# An antibody against a tryptophan-bearing surface of peptide methionine sulfoxide reductase

A tryptophan on a β-strand, surrounded by antibody side chains, was the most distinctive feature of this site. The target was a peptide methionine sulfoxide reductase from Alphaproteobacteria, possibly a single domain of it, and the binder was an antibody Fv. All structures and outcomes described here were computed, and no affinity was measured.

Target sequence: MNAFLDALDRLPVGYSEGLYRGTRWAVTLSASSDERRRWLWGEELGGAGRVSFNLYMLESGPALRPCEMPAEDVVAFVLGYEPEDAQPAEAVR

Starting design: VH: EVQLVESGGGLVQPGGSLRLSCAASGFTFSRYFMNWVRQAPGKGLEWVSYISGLGGFIYYADSVKGRFTISRDNAKNSLYLQMNSLRAEDTAVYYCARDDFPSDVYKGFDHWGQGTLVTVSS VL: DIQLTQSPSSLSASVGDRVTITCQASQDDLLIFNWYQQKPGKAPKLLIYDASNLHTGVPSRFSGSGSGTDFTFTISSLQPEDIATYYCQQDEPFRERTFGGGTKVEIK

Co-folded model of the target and the binder:
Amino acid sequence: MNAFLDALDRLPVGYSEGLYRGTRWAVTLSASSDERRRWLWGEELGGAGRVSFNLYMLESGPALRPCEMPAEDVVAFVLGYEPEDAQPAEAVR
Amino acid sequence: EVQLVESGGGLVQPGGSLRLSCAASGFTFSRYFMNWVRQAPGKGLEWVSYISGLGGFIYYADSVKGRFTISRDNAKNSLYLQMNSLRAEDTAVYYCARDDFPSDVYKGFDHWGQGTLVTVSS
Amino acid sequence: DIQLTQSPSSLSASVGDRVTITCQASQDDLLIFNWYQQKPGKAPKLLIYDASNLHTGVPSRFSGSGSGTDFTFTISSLQPEDIATYYCQQDEPFRERTFGGGTKVEIK
């Protein structure tokens, strides 16, 4: 959990592109206004891979909710995703 | 400025088909999830479908599943809704709506088009 | 699917009155709630996101509160231009969305 949260905190907020296990991915990380809810969505460019999860920072501790996939796959993605130089987040603003 | 303009609505008989378009401008279209939301005359809002930025993930409301197909052409900044096997209950104003997901702080459906009317009637 | 019960379905109030609209979810799925305004013949407009945050350009007489399953939308002093139908929405990225049934607000 700590390694996962640390890796997640280093990812670009908003849209990014990068590499995961040798293929290119488009990844978006967004948060609620109080940052207690975070959402990640990733799609493999030119392939069928996808990743998504909701993370809630509850008083009882962090709660990871993968969307239709095993939690270990989400953790592996966040630990292994290497964002490239950030593209300008023009439309997000 | 962000703009969304729907087109393609009209009168169609039950069992017929219609294709709606939504032209987008003022933002990087391929980064945003897009949605269709409809409103029957005198009724409330009903979410219809969404499509992810690259088109790899698609979801439909049960009421339209199997009859409607959402798609996008990111090179043309356009969102589409192909509606087949139309029924009288599909009569509505159809809106395209931008999902604000790629922003740093998520805000929901932050921009809507003006809507296009679909009337399904004999 | 989550069911949203929005109350009341319609109301009439005088200019200057405080107006309160409620939205109740059938269960607490840790989802966010937004509020939209729709004036006659117009597209919906986002007013409040994530229960209590005003969207850019929204007048301060509009406010929202709540958590869990019970959410409240308030107009502190109703103005003639606030004649509209108001919708709550349960929202989360990558999920289907649900709208409340709407509340039509009129001036008496």
């Amino acid at each position: 959990m700590n390694a996962f949260l640390d890796a997640l905190d280093r990812l670009p907020v908003g849209y990014s592109e990068g590499l995961y296990r040798g293929t290119r991915w488009a990844v978006t990380l967004s948060a609620s206004s109080d940052e207690r809810r975070r959402w990640l969505w990733g799609e493999e460019l030119g392939g069928a891979g996808r990743v998504s999860f909701n993370l809630y920072m509850l008083e009882s501790g962090p709660a990871l909710r993968p969307c239709e996939m095993p939690a270990e796959d989400v953790v592996a993605f966040v630990l292994g995703y290497e964002p490239e130089d950030a593209q300008p987040a023009e439309a997000v603003r | 400025e962000v703009q969304l303009v729907e087109s393609g609505g009209g009168l169609v008989q039950p069992g017929g088909s219609l294709r709606l378009s939504c032209a987008a401008s003022g933002f990087t279209f391929s980064r945003y999830f897009m949605n269709w939301v409809r409103q029957a005359p005198g009724k409330g809002l009903e979410w219809v479908s969404y499509i992810s930025g690259l088109g790899g993930f698609i979801y439909y409301a049960d009421s339209v599943k199997g009859r409607f197909t959402i798609s996008r052409d990111n090179a043309k900044n356009s969102l589409y809704l192909q509606m087949n096997s139309l029924r009288a209950e599909d009569t509505a104003v159809y809106y395209c709506a931008r999902d604000d997901f790629p922003s740093d702080v998520y805000k929901g459906f932050d921009h809507w088009g003006q809507g296009t009317l679909v009337t399904v009637s004999s | 699917d989550i069911q949203l019960t929005q109350s009341p379905s319609s109301l009439s109030a005088s200019v200057g009155d405080r107006v309160t609209i409620t939205c109740q979810a059938s269960q607490d799925d840790l989802l966010i709630f937004n509020w939209y305004q729709q004036k006659p013949g117009k597209a919906p407009k986002l007013l409040i996101y994530d229960a209590s945050n005003l969207h850019t350009g929204v007048p301060s007489r509009f406010s929202g509160s709540g958590s869990g399953t019970d959410f409240t939308f308030t107009i502190s002093s109703l103005q003639p231009e606030d004649i509209a139908t108001y919708y709550c929405q349960q929202d989360e990225p990558f999920r289907e969305r649900t709208f409340g049934g709407g509340t039509k607000v009129e001036i008496k």

Heavy and light chain residues carry the prefixes H: and L:, and target residues have none. Numbering runs sequentially along each chain, without an antibody numbering scheme.

In the starting model the tryptophan, W41, met H:F33, H:S52, H:F57, H:F101 and L:F94. Its strand also carried W39, R37 and E43, while CDR-H3 made backbone hydrogen bonds with S30 and A31. Each round applied substitutions to the best design so far, called the reference, and was judged against it.

## The margins of the site

Round 1 substituted F to L at position H:27 in CDR-H1, where the phenylalanine only grazed E90. Predicted affinity was essentially unchanged. The leucine stayed just as marginal, and H:F101 picked up a contact with L40. The target probably made little use of a ring here, and the starting design remained the reference.

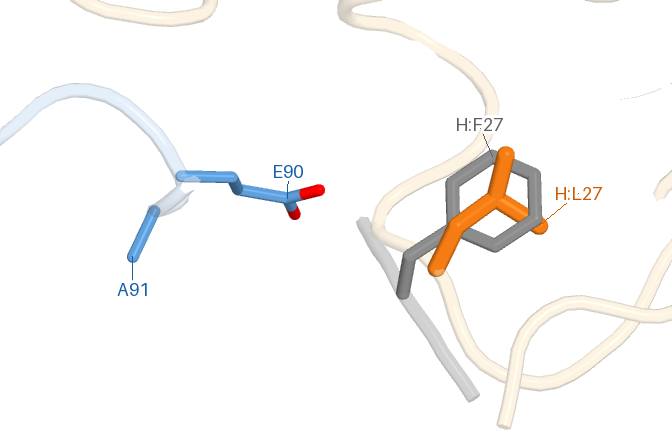
F to L at position H:27 near E90 and A91, with the old side chain in gray, the new one in orange and target residues in blue. Dashes in these pictures mark polar contacts in a single prediction; a bond that most other predictions lack is treated as absent in the text.

Round 2 combined P to A at position H:102 with L to E at position L:30. The proline, in CDR-H3, had brushed G14, Y15 and T28, and the leucine, in CDR-L1, had rested against Y56. The pair made no appreciable difference to predicted binding and was set aside. The alanine remained peripheral, while the glutamate formed a salt bridge with R36 and a backbone hydrogen bond to R37. Any benefit may have been offset by the loss of the Y56 contact and of the bond from the H:F101 backbone to S30.

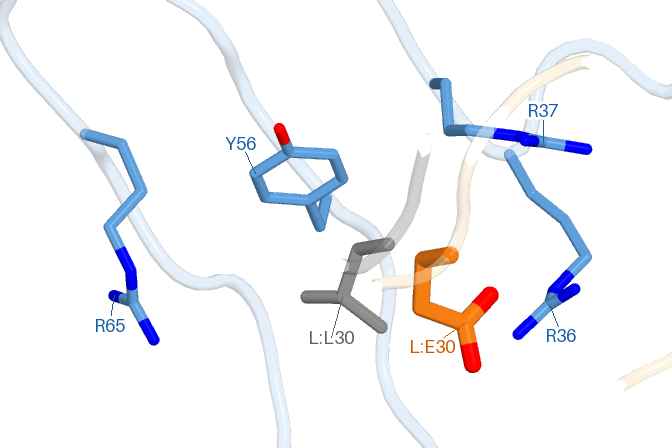
L to E at position L:30, shown with R36, R37, Y56 and R65.

## The light chain loops

In round 3 the substitution was R to N at position L:95, a CDR-L3 residue in slight contact with N54, R65 and C67. Predicted affinity held level, so the arginine was kept. The asparagine had no lasting contact with the target, although the backbone of L:L31 gained a hydrogen bond to R37. The long, charged side chain had apparently contributed little.

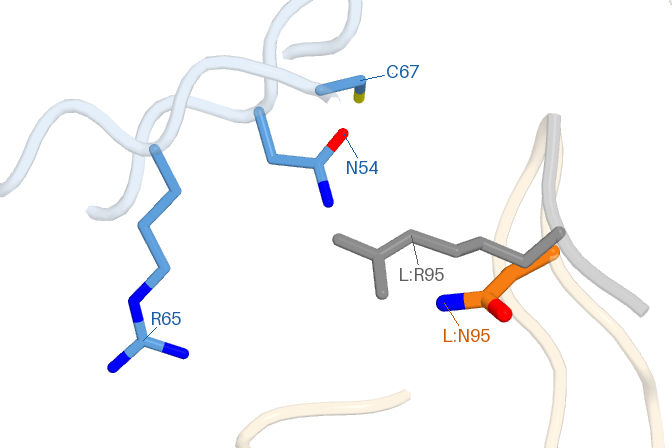
R to N at position L:95, shown with N54, R65 and C67.

Round 4 substituted L to G at position L:31 in CDR-L1, where the leucine had made only glancing contact with R37 and Y56. Predicted affinity increased, and this design became the reference. The glycine backbone hydrogen-bonded to R37, L:L30 reached L58, L:D50 bonded to the backbone of S33 and H:F101 met L40, though H:F57 lost R50. The R37 bond alone was an unlikely explanation, because it had appeared in round 3 without benefit. More plausibly, removing an underused side chain and freeing the backbone let the whole loop settle against the target.

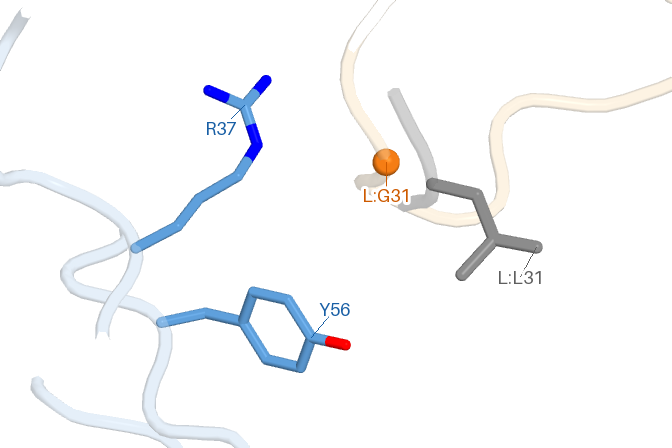
L to G at position L:31, shown with R37 and Y56.

The neighbouring residue was changed in round 5, I to V at position L:32. The isoleucine had lain against R37. The computed outcome was neutral, and the reference stood. Valine contacted W39 instead, while packing lapsed between H:Y32 and E90, H:F101 and L40, and L:D50 and S33. Either branched hydrophobic residue seemed able to find a partner along this strand.

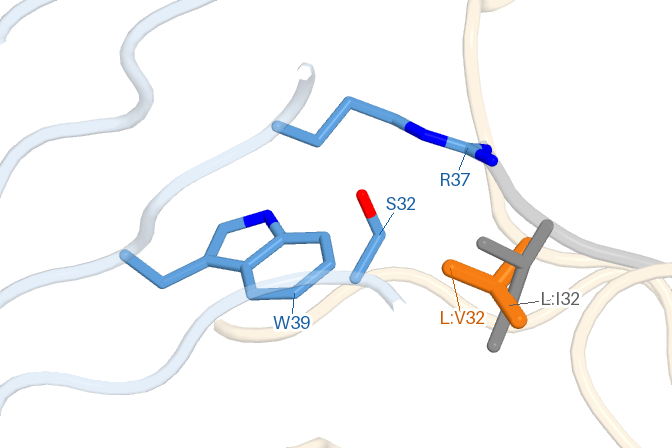
I to V at position L:32, shown with S32, R37 and W39.

## Contacts around the tryptophans

Round 6 paired R to N at position H:31 with D to Y at position H:110. The CDR-H1 arginine had packed against Y15 and hydrogen-bonded to Q87, whereas the CDR-H3 aspartate had scarcely reached V92. The result was a predicted loss, and neither substitution was retained. Both new residues lacked persistent target contacts, and H:F101 lost its bond to S30 and its contact with L40. Asparagine was probably too short to replace an arginine lying against an aromatic ring, but a cost from the tyrosine could not be excluded.

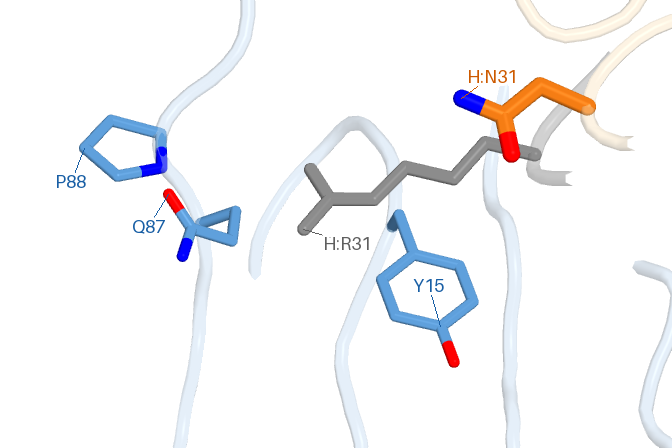
R to N at position H:31, shown with Y15, Q87 and P88.

Round 7 introduced Y to T at position H:106 and E to L at position L:92. The CDR-H3 tyrosine had packed on W39 while its backbone bonded to S30 and A31. The CDR-L3 glutamate had hydrogen-bonded to W39, N54 and Y56 and also lain against both aromatic residues. Together the substitutions were predicted to diminish binding and were discarded. Threonine preserved the backbone bonds but no longer packed on W39, and leucine, which cannot hydrogen-bond through its side chain, made no stable contact. Stripping partners from W39 was a likely cause, although the share of each substitution was unknown.

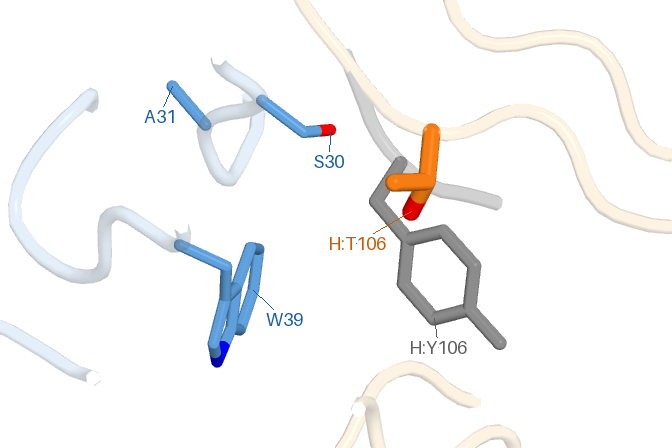
Y to T at position H:106, shown with S30, A31 and W39.

Round 8 tested F to Q at position H:57, a CDR-H2 residue resting on W41. Predicted binding stayed about the same, and the phenylalanine remained in the reference. Glutamine also packed on W41, presumably through its methylene groups and flat amide. This side of the tryptophan therefore did not appear to require an aromatic partner.

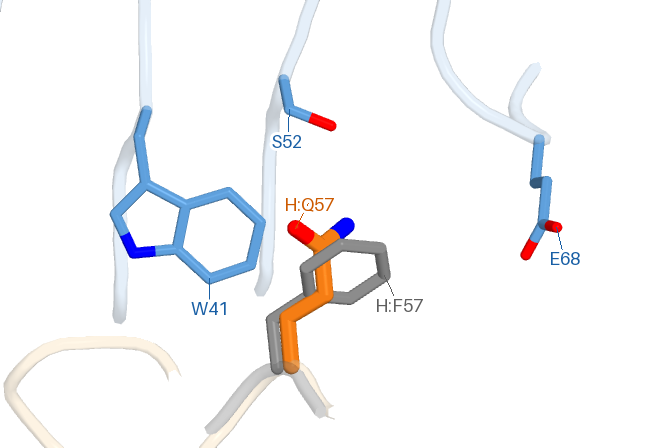
F to Q at position H:57, shown with W41, S52 and E68.

Round 9 joined D to S at position H:104 with L to E at position L:30. The CDR-H3 aspartate had touched V13 and shared a main-chain hydrogen bond with A31. The leucine had packed on Y56 and L58, with its backbone bonded to R37. There was a predicted gain, and both substitutions entered the reference. Serine kept the aspartate's contacts, glutamate kept R37 and Y56 but lost L58, and H:F57 regained R50. These changes did not readily explain the result. An acid near R36, R37 and R65 might have been favourable, but the same glutamate had brought no net gain in round 2, in a different background, so neither substitution could be credited alone.

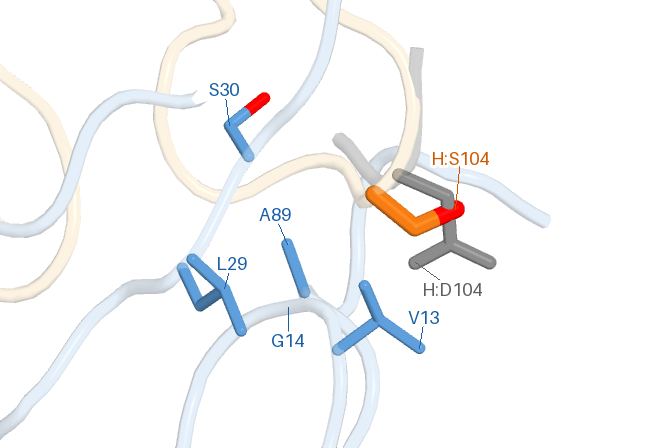
D to S at position H:104, shown with V13, G14, L29 and S30.

## The heavy chain loops

Round 10 made two substitutions, G to K at position H:53 in CDR-H2 and P to F at position H:102. The glycine had lightly touched E43, and the proline had skirted G14, Y15 and T28. Predicted affinity decreased sharply, and the pair was rejected. Lysine hydrogen-bonded to T28, phenylalanine packed on E90 and L:E30 formed a salt bridge with R65, while L:E92 lost its packing on Y56. These contacts did not account for so large a loss. Bulky residues may have crowded the interface or distorted the loops. Loss of the proline alone was a weaker explanation, since alanine had been tolerated there in round 2.

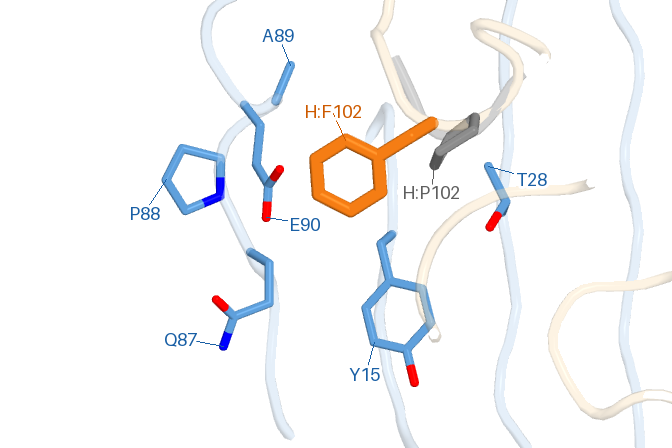
P to F at position H:102, shown with Y15, T28, Q87, P88, A89 and E90.

In round 11 the substitution was F to L at position H:101. This CDR-H3 ring had spanned T28, S30, W39 and W41, and its backbone had bonded to S30. The change was predicted to diminish binding and was not carried forward. Leucine retained only W41 and the backbone bond, and L:E92 also lost its hold on W39. A broad, flat ring was probably needed to cover both strands and support the neighbouring contacts.

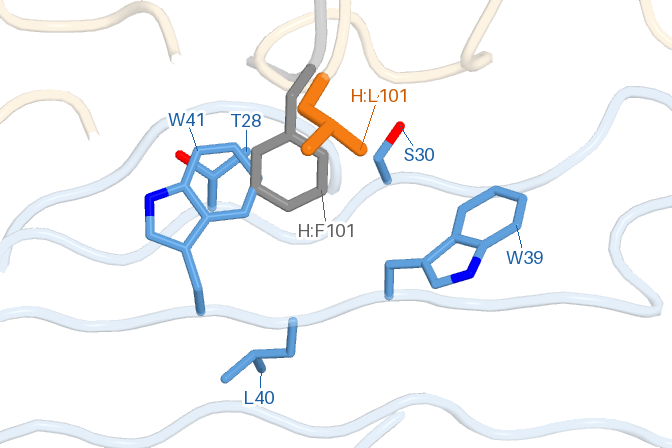
F to L at position H:101, shown with T28, S30, W39, L40 and W41.

Round 12 substituted L to Y at position H:54 in CDR-H2, where the leucine had packed against E43 and bonded to it through the backbone. A predicted loss followed, leaving the reference unchanged. Tyrosine preserved both interactions and extended to A26 and L45, but L:E92 no longer packed on Y56. The local contacts offered no clear explanation. The larger ring may have shifted the Fv at the expense of the light chain.

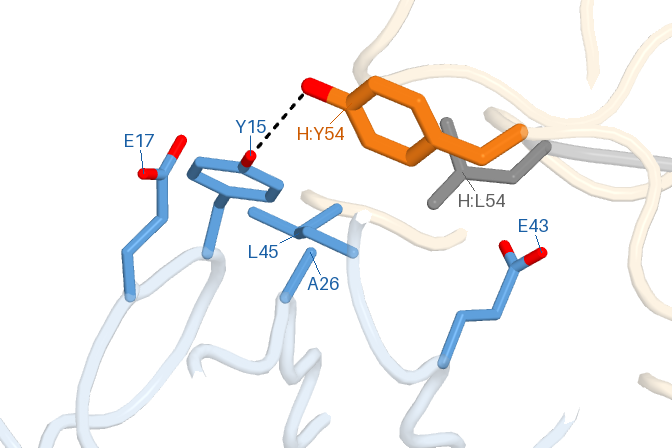
L to Y at position H:54, shown with A26, E43 and L45.

Round 13 examined F to I at position H:33, a CDR-H1 residue that lay against W41. Predicted affinity decreased, so the phenylalanine stayed. Isoleucine still touched W41, and H:Y50 now did so too, meaning that no lost contact explained the outcome. A branched aliphatic side chain may simply have fitted the indole less closely than a flat ring.

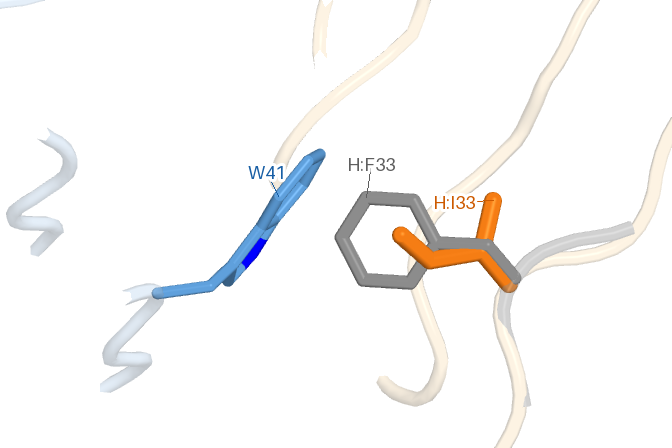
F to I at position H:33, shown with W41.

Round 14 returned to CDR-H3 with S to E at position H:104. The serine had contacted V13 and paired with A31 through the main chain. Neither a gain nor a loss was predicted, and serine was kept. Glutamate maintained those interactions and added a backbone bond to S30, while L:R95 bonded to Y56. Aspartate, serine and glutamate had all preserved the A31 bond, suggesting a mainly backbone role. The tolerance of glutamate also argued against removal of negative charge as the source of the round 9 gain.

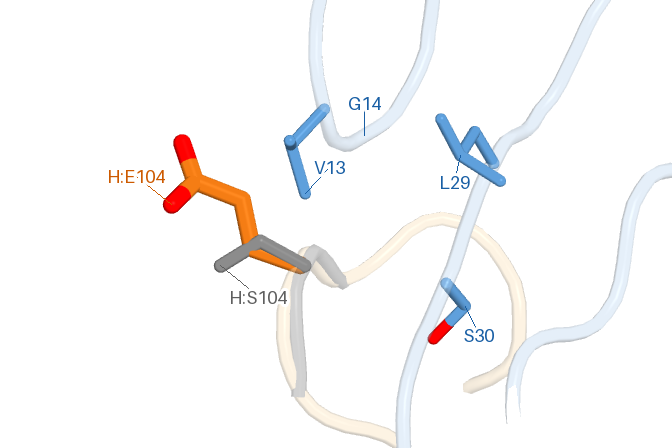
S to E at position H:104, shown with V13, G14, L29 and S30.

Round 15 substituted V to Y at position H:105, where the CDR-H3 valine had rested on S33. Predicted affinity was about equal to that of the reference, which was retained. Tyrosine packed on A31 and E35 and hydrogen-bonded to E35, in place of the S33 contact. It probably exchanged one modest interaction for another at an exposed edge.

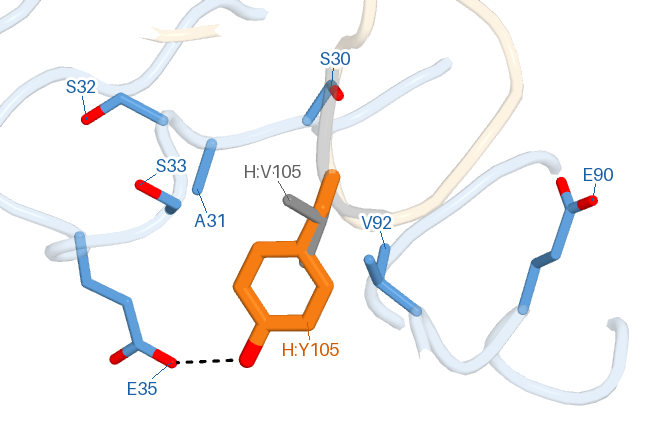
V to Y at position H:105, shown with A31, S33 and E35.

## The complete interface

The best design came from round 9 and carried L to G at position L:31, L to E at position L:30 and D to S at position H:104. Its predicted binding was far stronger than that of the starting design, although the modelled interface was only moderately confident.

Final design: VH: EVQLVESGGGLVQPGGSLRLSCAASGFTFSRYFMNWVRQAPGKGLEWVSYISGLGGFIYYADSVKGRFTISRDNAKNSLYLQMNSLRAEDTAVYYCARDDFPSSVYKGFDHWGQGTLVTVSS VL: DIQLTQSPSSLSASVGDRVTITCQASQDDEGIFNWYQQKPGKAPKLLIYDASNLHTGVPSRFSGSGSGTDFTFTISSLQPEDIATYYCQQDEPFRERTFGGGTKVEIK

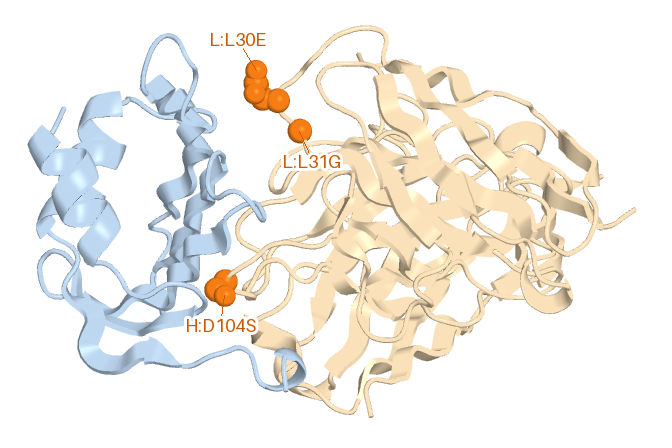
The whole final complex, with the target in pale blue, the binder in pale orange and the side chains that differ from the start as orange spheres.

The predictions favoured a binder that covered W39 and W41 with aromatic rings, most clearly at H:101 and H:33. L:F94 also spanned both tryptophans but was never varied. Tyrosine at H:106, glutamate at L:92 and a long arginine against Y15 at H:31 appeared worth keeping, though each was tested only within a pair. Around this core, the models retained backbone bonds from CDR-H3 to S30 and A31, from CDR-H2 to E43 and from CDR-L1 to R37, along with the untested salt bridge between L:D50 and R37.

Glycine was favoured at L:31, as was the combination of glutamate at L:30 and serine at H:104. Positions H:27, H:57, H:104, H:105, L:32 and L:95 tolerated the alternatives tried. The predictions argued against replacing the rings at H:33 and H:101 with aliphatic residues, enlarging H:54 to tyrosine, or placing bulky residues at H:53 and H:102 together, even where those larger side chains made new contacts.